Designing a minibinder against a NIPSNAP domain-containing protein

The target is the NIPSNAP domain-containing protein from Pedobacter cryoconitis.

Target sequence: MITCHLKYIIDPYQVPAFEAYGKKWIQIVNRLGGQHHGYFMPGEGANNIAFALFSFPSLTDYEYYRNQLLTDAESIETFKAAEQNKCIISYERTFVRPVFE

Starting binder sequence: SSFFALFFGGDYEGAVKAAKKLIKKYKKNPKSKEQKARYALFAYENLWELYQQYLNDKKKAKKVLKAAKKFKKELKKEGFPAYDSSGGFLAN

Predicted structure:
């Protein structure tokens, strides 16, 4: 199982735009063979940090997903919107080993 | 793809070589379709992540970012969309 953790530094004045971005990615990941565990928006504390978690069954499934992003119309549109509204300042992508029960 | 297999196998220098090869392959066609331009930007992003996070080479990471920014400007001048899979990472 491949599990991706994303930490985002976002523009605090663009939180609604980033939330819309996250809602799109939940749908895109699930459609492209993953399981999205959700976007986690700023709550108490820092007003500009968000997280996302999603998983794929195998490296082959993750490679398929990453390659599909290059041609998938919905993902392309979602990337374009984020670049235009500049809601994402930076990100850090790490891969983690999940533990359930 | 050989990039992800090398990366997840912990062969980061091999993954660097693979990413550079993809950049060279997709960048050399300046009249390339929108899809080829995104393939090159995707490889630039992967190369940056390798230097920044896995090889801890901030100087090379900065060089990659500058090269990617220049390529994005060239794409925009040619009328191609110039965005990456991080939603504008390479604009920073």
């Amino acid at each position: 199982m491949i599990t991706c953790h994303l930490k985002y530094i976002i523009d605090p004045y663009q939180v609604p735009a980033f939330e819309a971005y996250g809602k799109k990615w939940i749908q895109i990941v699930n459609r492209l063979g993953g399981q999205h565990h959700g976007y986690f928006m700023p709550g108490e504390g820092a007003n500009n940090i968000a997280f996302a978690l999603f998983s794929f069954p195998s490296l082959t499934d993750y490679e398929y997903y990453r390659n599909q992003l290059l041609t998938d119309a919905e993902s392309i549109e979602t990337f374009k919107a984020a670049e235009q509204n500049k809601c994402i300042i930076s990100y850090e992508r790490t891969f983690v080993r999940p533990v359930f029960e | 793809s050989s990039f992800f297999a090398l990366f997840f196998g912990g062969d980061y220098e091999g993954a660097v070589k693979a990413a550079k090869k993809l950049i060279k392959k997709y960048k050399k066609n300046p009249k390339s379709k929108e899809q080829k331009a995104r393939y090159a930007l995707f490889a630039y992003e992967n190369l940056w992540e390798l230097y920044q996070q896995y090889l801890n080479d901030k100087k090379k990471a900065k060089k990659v970012l500058k090269a990617a920014k220049k390529f994005k400007k060239e794409l925009k001048k040619e009328g191609f969309p110039a965005y990456d899979s991080s939603g504008g990472f390479l604009a920073n």

All structures and binding outcomes here are computer predictions, not measurements.

1. What does F4L/S86D do to the starting binder, our first template? Binder F4, in helix 1, rests against target Y62, E63 and R66, and loop residue S86 lies against target Y91.

Result: Predicted affinity is lower, so the template stays. The binder moves, L4 keeps only target E63, and D86 has no lasting partner. Binder F8 also loses target Y62. Leucine may cover this surface less fully than an aromatic ring, though either replacement could be responsible.

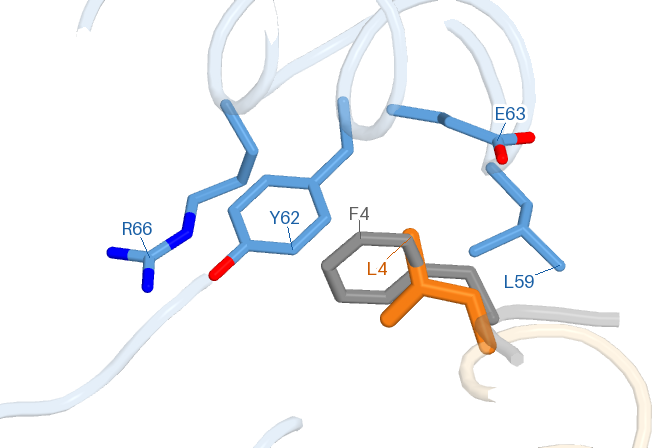
F4L beside target L59, Y62, E63 and R66, with the old side chain gray, the new one orange and target residues blue. Each close-up shows one of several predicted models, with close polar atoms joined by dashes; only those that persist from model to model count as bonds in the text.

2. How does E45D/Q53E/G87T fare? In binder helix 3, E45 hydrogen-bonds to target Y91, and Q53 grazes target E92 and R93. Loop residue G87 brushes target Y21, F79, A82, E83 and I88.

Result: The set is predicted to be very harmful. No reliable binding arrangement emerges. A shorter acid may fall short of target Y91, or threonine may crowd the loop.

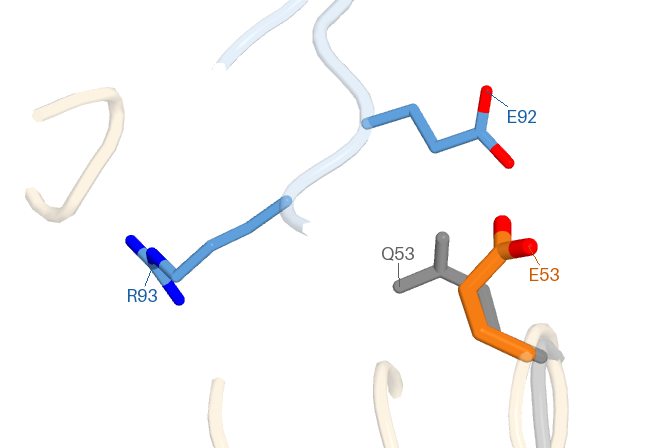
Q53E with target E92 and R93.

3. What follows from F7M/Q53M? Binder F7, in helix 1, leans on target F95, while Q53 only skims target E92 and R93.

Result: Predicted affinity is higher, and this design becomes the template. M7 keeps the contact with target F95, and M53 settles against target Y91, E92 and R93. Methionine's flexible, nonpolar chain plausibly suits the ring and side-chain carbons there, although the replacements are not tested separately here.

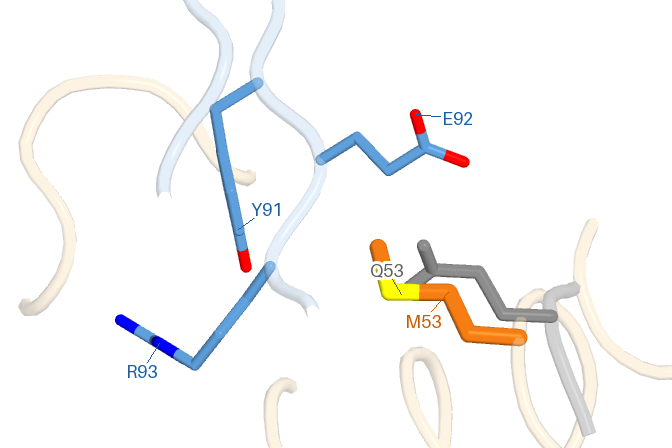
Q53M with target Y91, E92 and R93.

4. What is the effect of N46L/S86M? Binder N46, in helix 3, hydrogen-bonds to target R66. S86 touches target Y91 and makes a backbone hydrogen bond to target Y21.

Result: Predicted affinity is much lower. The binder repositions, leaving L46 scarcely in reach of target R66 and M86 without a stable contact. Lost hydrogen bonding or extra bulk in the loop could explain the drop.

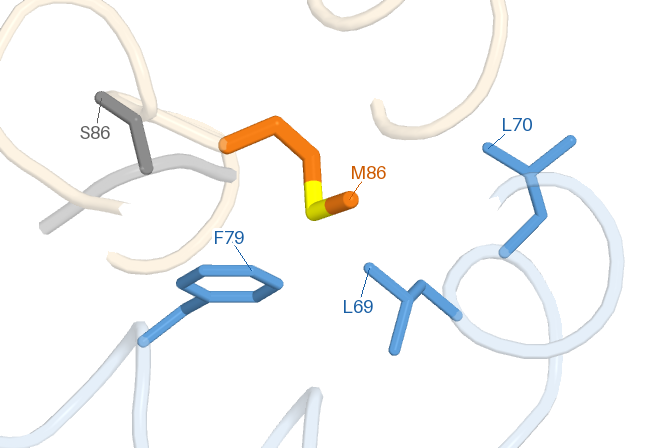
S86M near target L69, L70 and F79, with the old binder laid onto the new pose.

5. How does the template respond to R38E/S85N? Binder R38, in helix 3, hydrogen-bonds to the backbone of target L70 and lies along target I76. Loop residue S85 grazes target F79.

Result: This pair is predicted to be strongly harmful. Both new residues make only faint contact, and binder S86 loses target Y21 and Y91. Glutamate is shorter than arginine and cannot donate a hydrogen bond to a backbone carbonyl, which probably contributes.

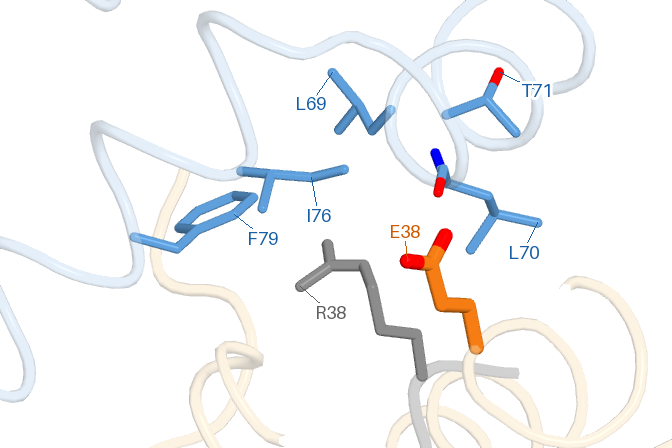
R38E with target L69, L70, T71, I76 and F79.

6. What happens with F8G/A82V? Binder F8, in helix 1, nestles among target I2, L59, Y62 and F95. Loop residue A82 just reaches target E83.

Result: Predicted affinity is far lower, and the binder cannot be placed with confidence. Glycine likely leaves the hydrophobic patch uncovered and may loosen helix 1, though A82V could share the blame.

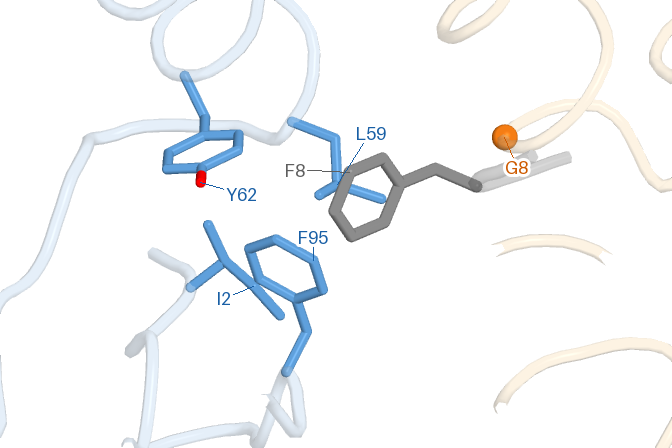
F8G with target I2, L59, Y62 and F95.

7. What does M7F/N46L/N92Q bring? Binder M7 touches target F95, N46 hydrogen-bonds to target R66, and the terminal N92 brushes target I89 and S90.

Result: The combination is predicted to be helpful and becomes the template. F7 keeps target F95, Q92 rests on target S90, and binder Y54 gains a hydrogen bond to the backbone of target R93. L46 gives up the bond to target R66, so that bond appears dispensable, and S86M becomes the likelier culprit in trial 4.

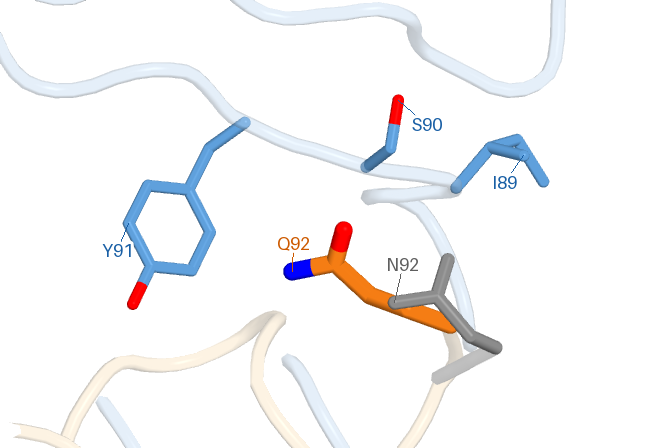
N92Q with target I89, S90 and Y91.

8. How does G9A/S85H compare with the template? Binder G9, in helix 1, has no regular target partner, and S85 lightly touches target F79.

Result: The pair is predicted to be harmless, with affinity about unchanged, and is not carried forward. A9 stays off the target and H85 only grazes target F79, consistent with an interface that has hardly changed.

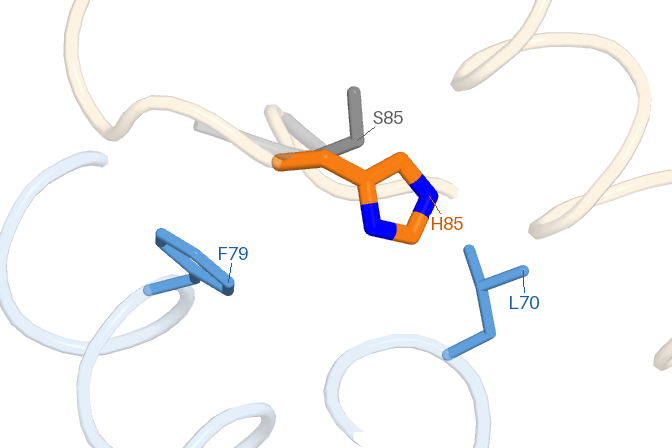
S85H with target L70 and F79.

9. What comes of E49K/G88Q? Binder E49, in helix 3, lies against target Y91, hydrogen-bonds to it and forms a salt bridge with target R93. Loop residue G88 skims target I88, I89 and Y91.

Result: Predicted affinity is much lower, with no dependable model of the complex. Lysine would put a positive charge beside target R93, probably turning attraction into repulsion. Glutamine may also restrict the loop.

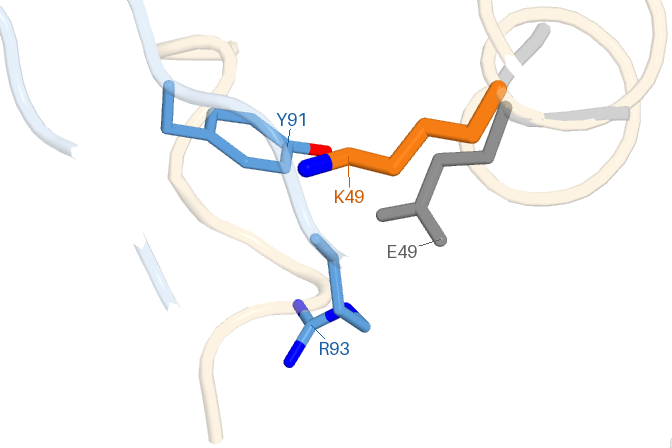
E49K near target Y91 and R93, with the variant laid onto the earlier design's pose.

10. Does E45F/K72R/D84I alter the prediction? Binder E45 hydrogen-bonds to target Y91 and pairs with the charge of target R93. K72, in helix 4, forms a salt bridge with target E83, which loop residue D84 also holds through packing and a backbone hydrogen bond.

Result: These replacements are predicted to be very harmful. The binder sits differently: R72 keeps the salt bridge, but F45 finds no steady partner and I84 hardly reaches target E83. Removing the polar links at binder positions 45 and 84 is a plausible cause.

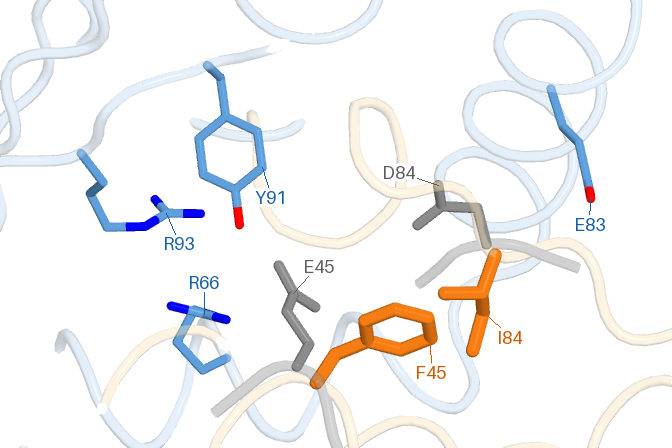
E45F and D84I with target R66, E83, Y91 and R93.

11. What does F42M/E49D/Y83A do? Binder F42, in helix 3, covers target R66 and L70. E49 engages target Y91 and R93, and loop residue Y83 leans on target K80.

Result: Predicted affinity is far lower. In a shifted complex, M42 keeps the same partners, while A83 loses contact. D49 retains the salt bridge but lets go of target Y91, and binder M53 slips off target Y91 and R93. Charge alone may be insufficient at position 49, though the lost aromatic rings could matter too.

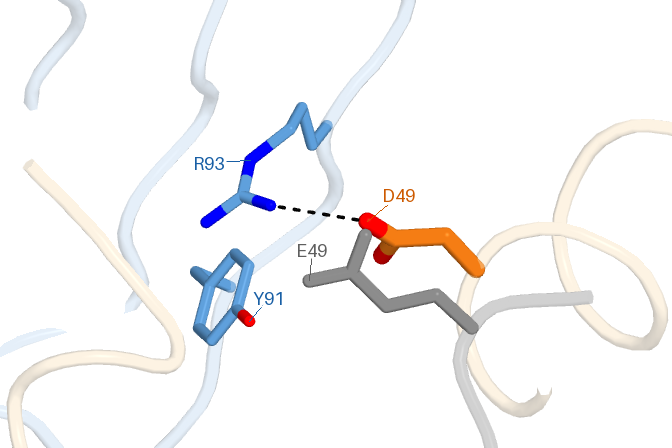
E49D with target Y91 and R93.

12. How does Y54H/A82E/Y83E perform? Binder Y54, in helix 3, hydrogen-bonds to the backbone of target R93. A82 brushes target E83, and Y83 rests on target K80.

Result: The set is predicted to be harmful. H54 loses the hydrogen bond, and neither new glutamate makes firm contact. The binder moves, bringing its L90 against target F79, A82 and E83. Histidine's shorter reach, or added negative charge near target E83, may outweigh that gain.

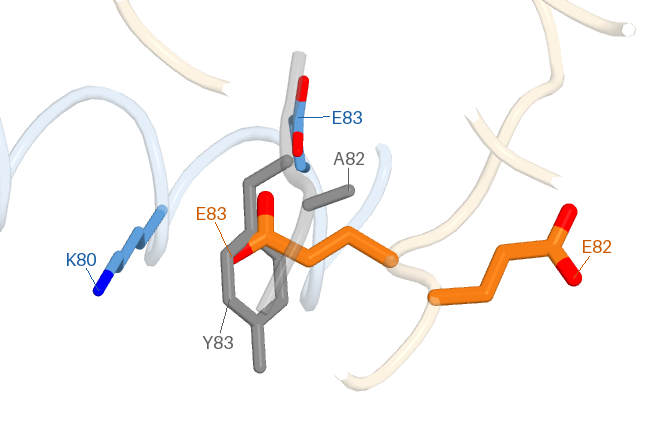
Y83E and A82E near target K80 and E83, with the old binder laid onto the new pose.

13. What is the outcome of A40T/F80V/S85H? Binder A40, in helix 3, and F80, in the loop, have no persistent target contacts. S85 grazes target F79.

Result: Predicted affinity is higher, and all these replacements enter the template. H85 now sits against target F79, while T40 and V80 remain off the target. Because S85H makes no such firm contact in trial 8, its companions here may help position the loop.

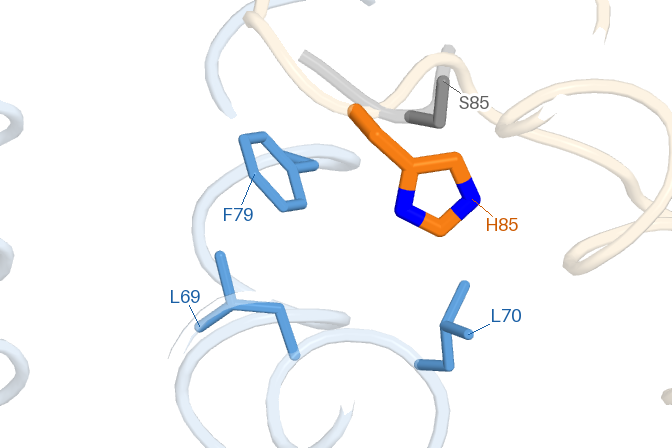
S85H with target L69, L70 and F79.

14. What follows from F8K/R38H/F89H? Binder F8 covers target I2, L59, Y62 and F95. R38 holds target I76 and the backbone of target L70, and loop residue F89 skims target Y91.

Result: The combination is predicted to be severely harmful, and no convincing placement is found. Burying lysine's charge in a hydrophobic patch is probably costly, and histidine lacks arginine's reach. This agrees with trials 5 and 6 without isolating either position.

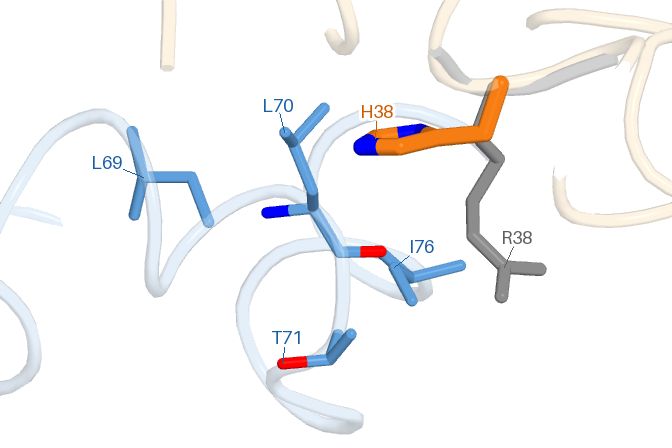
R38H near target L69, L70, T71 and I76, with the variant laid onto the earlier design's pose.

15. How does the template take E45I/D84F/F89E? Binder E45 hydrogen-bonds to target Y91. D84 lightly touches target F79 and E83, and F89 brushes target Y91.

Result: Predicted affinity is lower. F84 gains packing against target F79, but I45 cannot keep the hydrogen bond, and E89 lies near the like charge of target E83. Binder S86 and Q92 also lose contacts. Together these costs seem to exceed the benefit of the new ring.

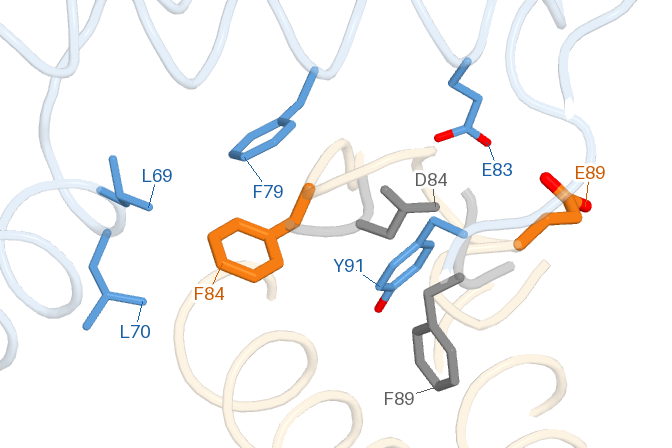
D84F and F89E with target L69, L70, F79, E83 and Y91.

16. What happens with F4H/Q92R? Binder F4 lies across target Y62, E63 and R66, and Q92 rests on target S90.

Result: The pair is predicted to be harmful. H4 still meets target Y62 and R66 and now hydrogen-bonds to target E63, while R92 keeps target S90. These contacts do not explain the decline, though a preference for a nonpolar ring at position 4 would also fit trial 1.

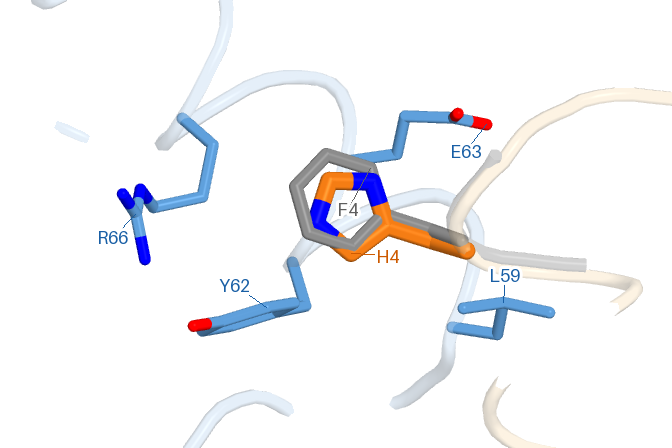
F4H with target L59, Y62, E63 and R66.

17. What is the effect of E45Y/G87N/F89M? Binder E45 hydrogen-bonds to target Y91, which F89 also grazes. G87 skims target Y21, F79, A82 and I88.

Result: Predicted affinity is much lower. The binder is displaced, none of the new residues holds a contact, and binder S86 and Q92 lose their partners. Tyrosine may not reproduce glutamate's hydrogen-bond geometry, and the loop may need glycine's small size at position 87.

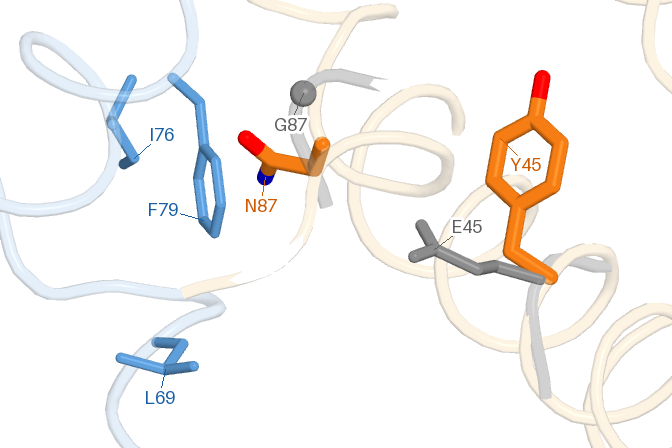
G87N and E45Y near target L69, I76 and F79, with the old binder laid onto the new pose.

18. What does G9A/P81D do? Neither binder G9, in helix 1, nor P81, in the loop, is in regular contact with the target.

Result: Predicted affinity is higher, making this the template. A9 and D81 also stay off the target, so direct contacts offer no explanation. Alanine may steady the helix, or removing proline may let the loop settle differently.

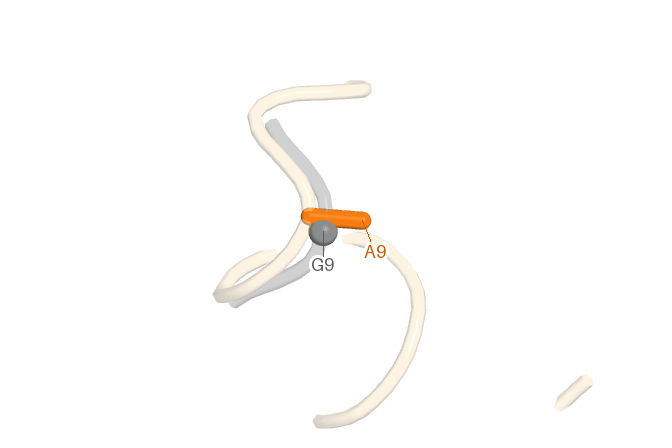
G9A, with no target residue close enough to be drawn.

19. How does Y39L/M53Q fare? In binder helix 3, Y39 leans on target L70, and M53 lies against target Y91, E92 and R93.

Result: The pair is predicted to be harmful, and the template stands. L39 scarcely reaches target L70. Q53 keeps target E92 but trades its other packing for hydrogen bonds to the backbone of target Y91 and R93. Binder R38, Y83 and S86 also lose contacts. A preference for methionine would fit trial 3, although Y39L may contribute.

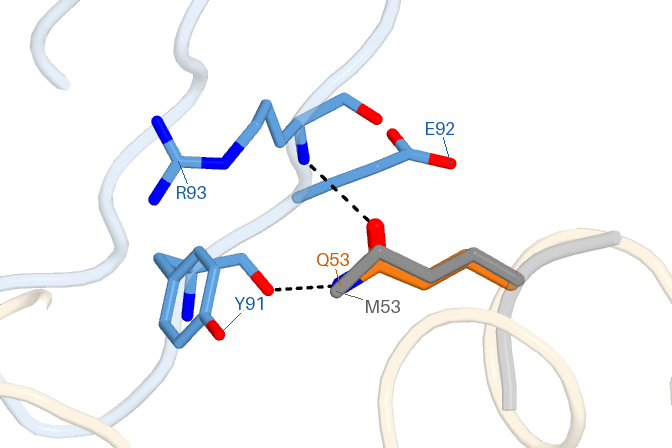
M53Q with target Y91, E92 and R93.

The best design is the template from trial 18, carrying G9A/A40T/N46L/Q53M/F80V/P81D/S85H/N92Q. Its predicted affinity is far higher than that of the starting binder, and its interface is modelled with confidence.

Final binder sequence: SSFFALFFAGDYEGAVKAAKKLIKKYKKNPKSKEQKARYTLFAYELLWELYQMYLNDKKKAKKVLKAAKKFKKELKKEGVDAYDHSGGFLAQ

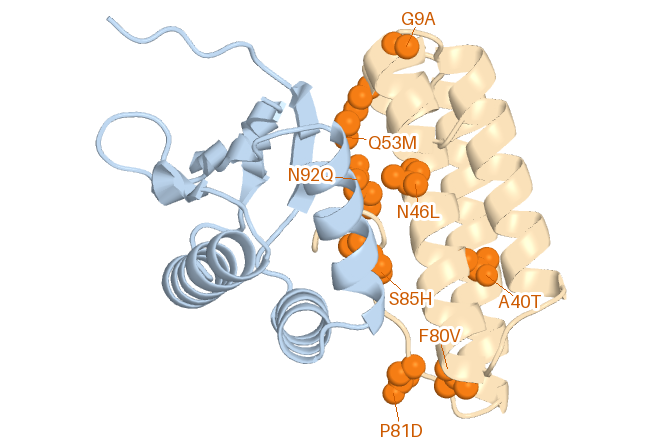
The whole final complex, with the target pale blue, the binder pale orange and side chains that differ from the start as orange spheres.

What does this target want from a binder? Since replacements come in groups, preferences at single positions are inferences. In helix 1, the predictions favor nonpolar rings: binder F8 among target I2, L59, Y62 and F95, and binder F4 across target Y62, E63 and R66. At position 7, either phenylalanine or methionine reaches target F95.

In helix 3, they favor side chains with reach. Binder R38 meets target I76, and the rings of Y39 and F42 cover target L70. Glutamates at 45 and 49 hydrogen-bond to target Y91, with E49 also pairing with target R93. Binder W48 and M53 add packing around target Y91, and Y54 bonds to the backbone of target R93.

Beyond that helix, binder K72 pairs with target E83. In the loop, the predictions favor rings at 83 and 85 against target F79, a small serine at 86 bonding to target Y21 and Y91, glycines at 87 and 88, and glutamine at 92 beside target S90. They disfavor designs that strip or charge position 8, shorten or reverse the charged side chains at 38 and 49, replace E45, enlarge positions 86 to 88, or bring new acids close to target E83.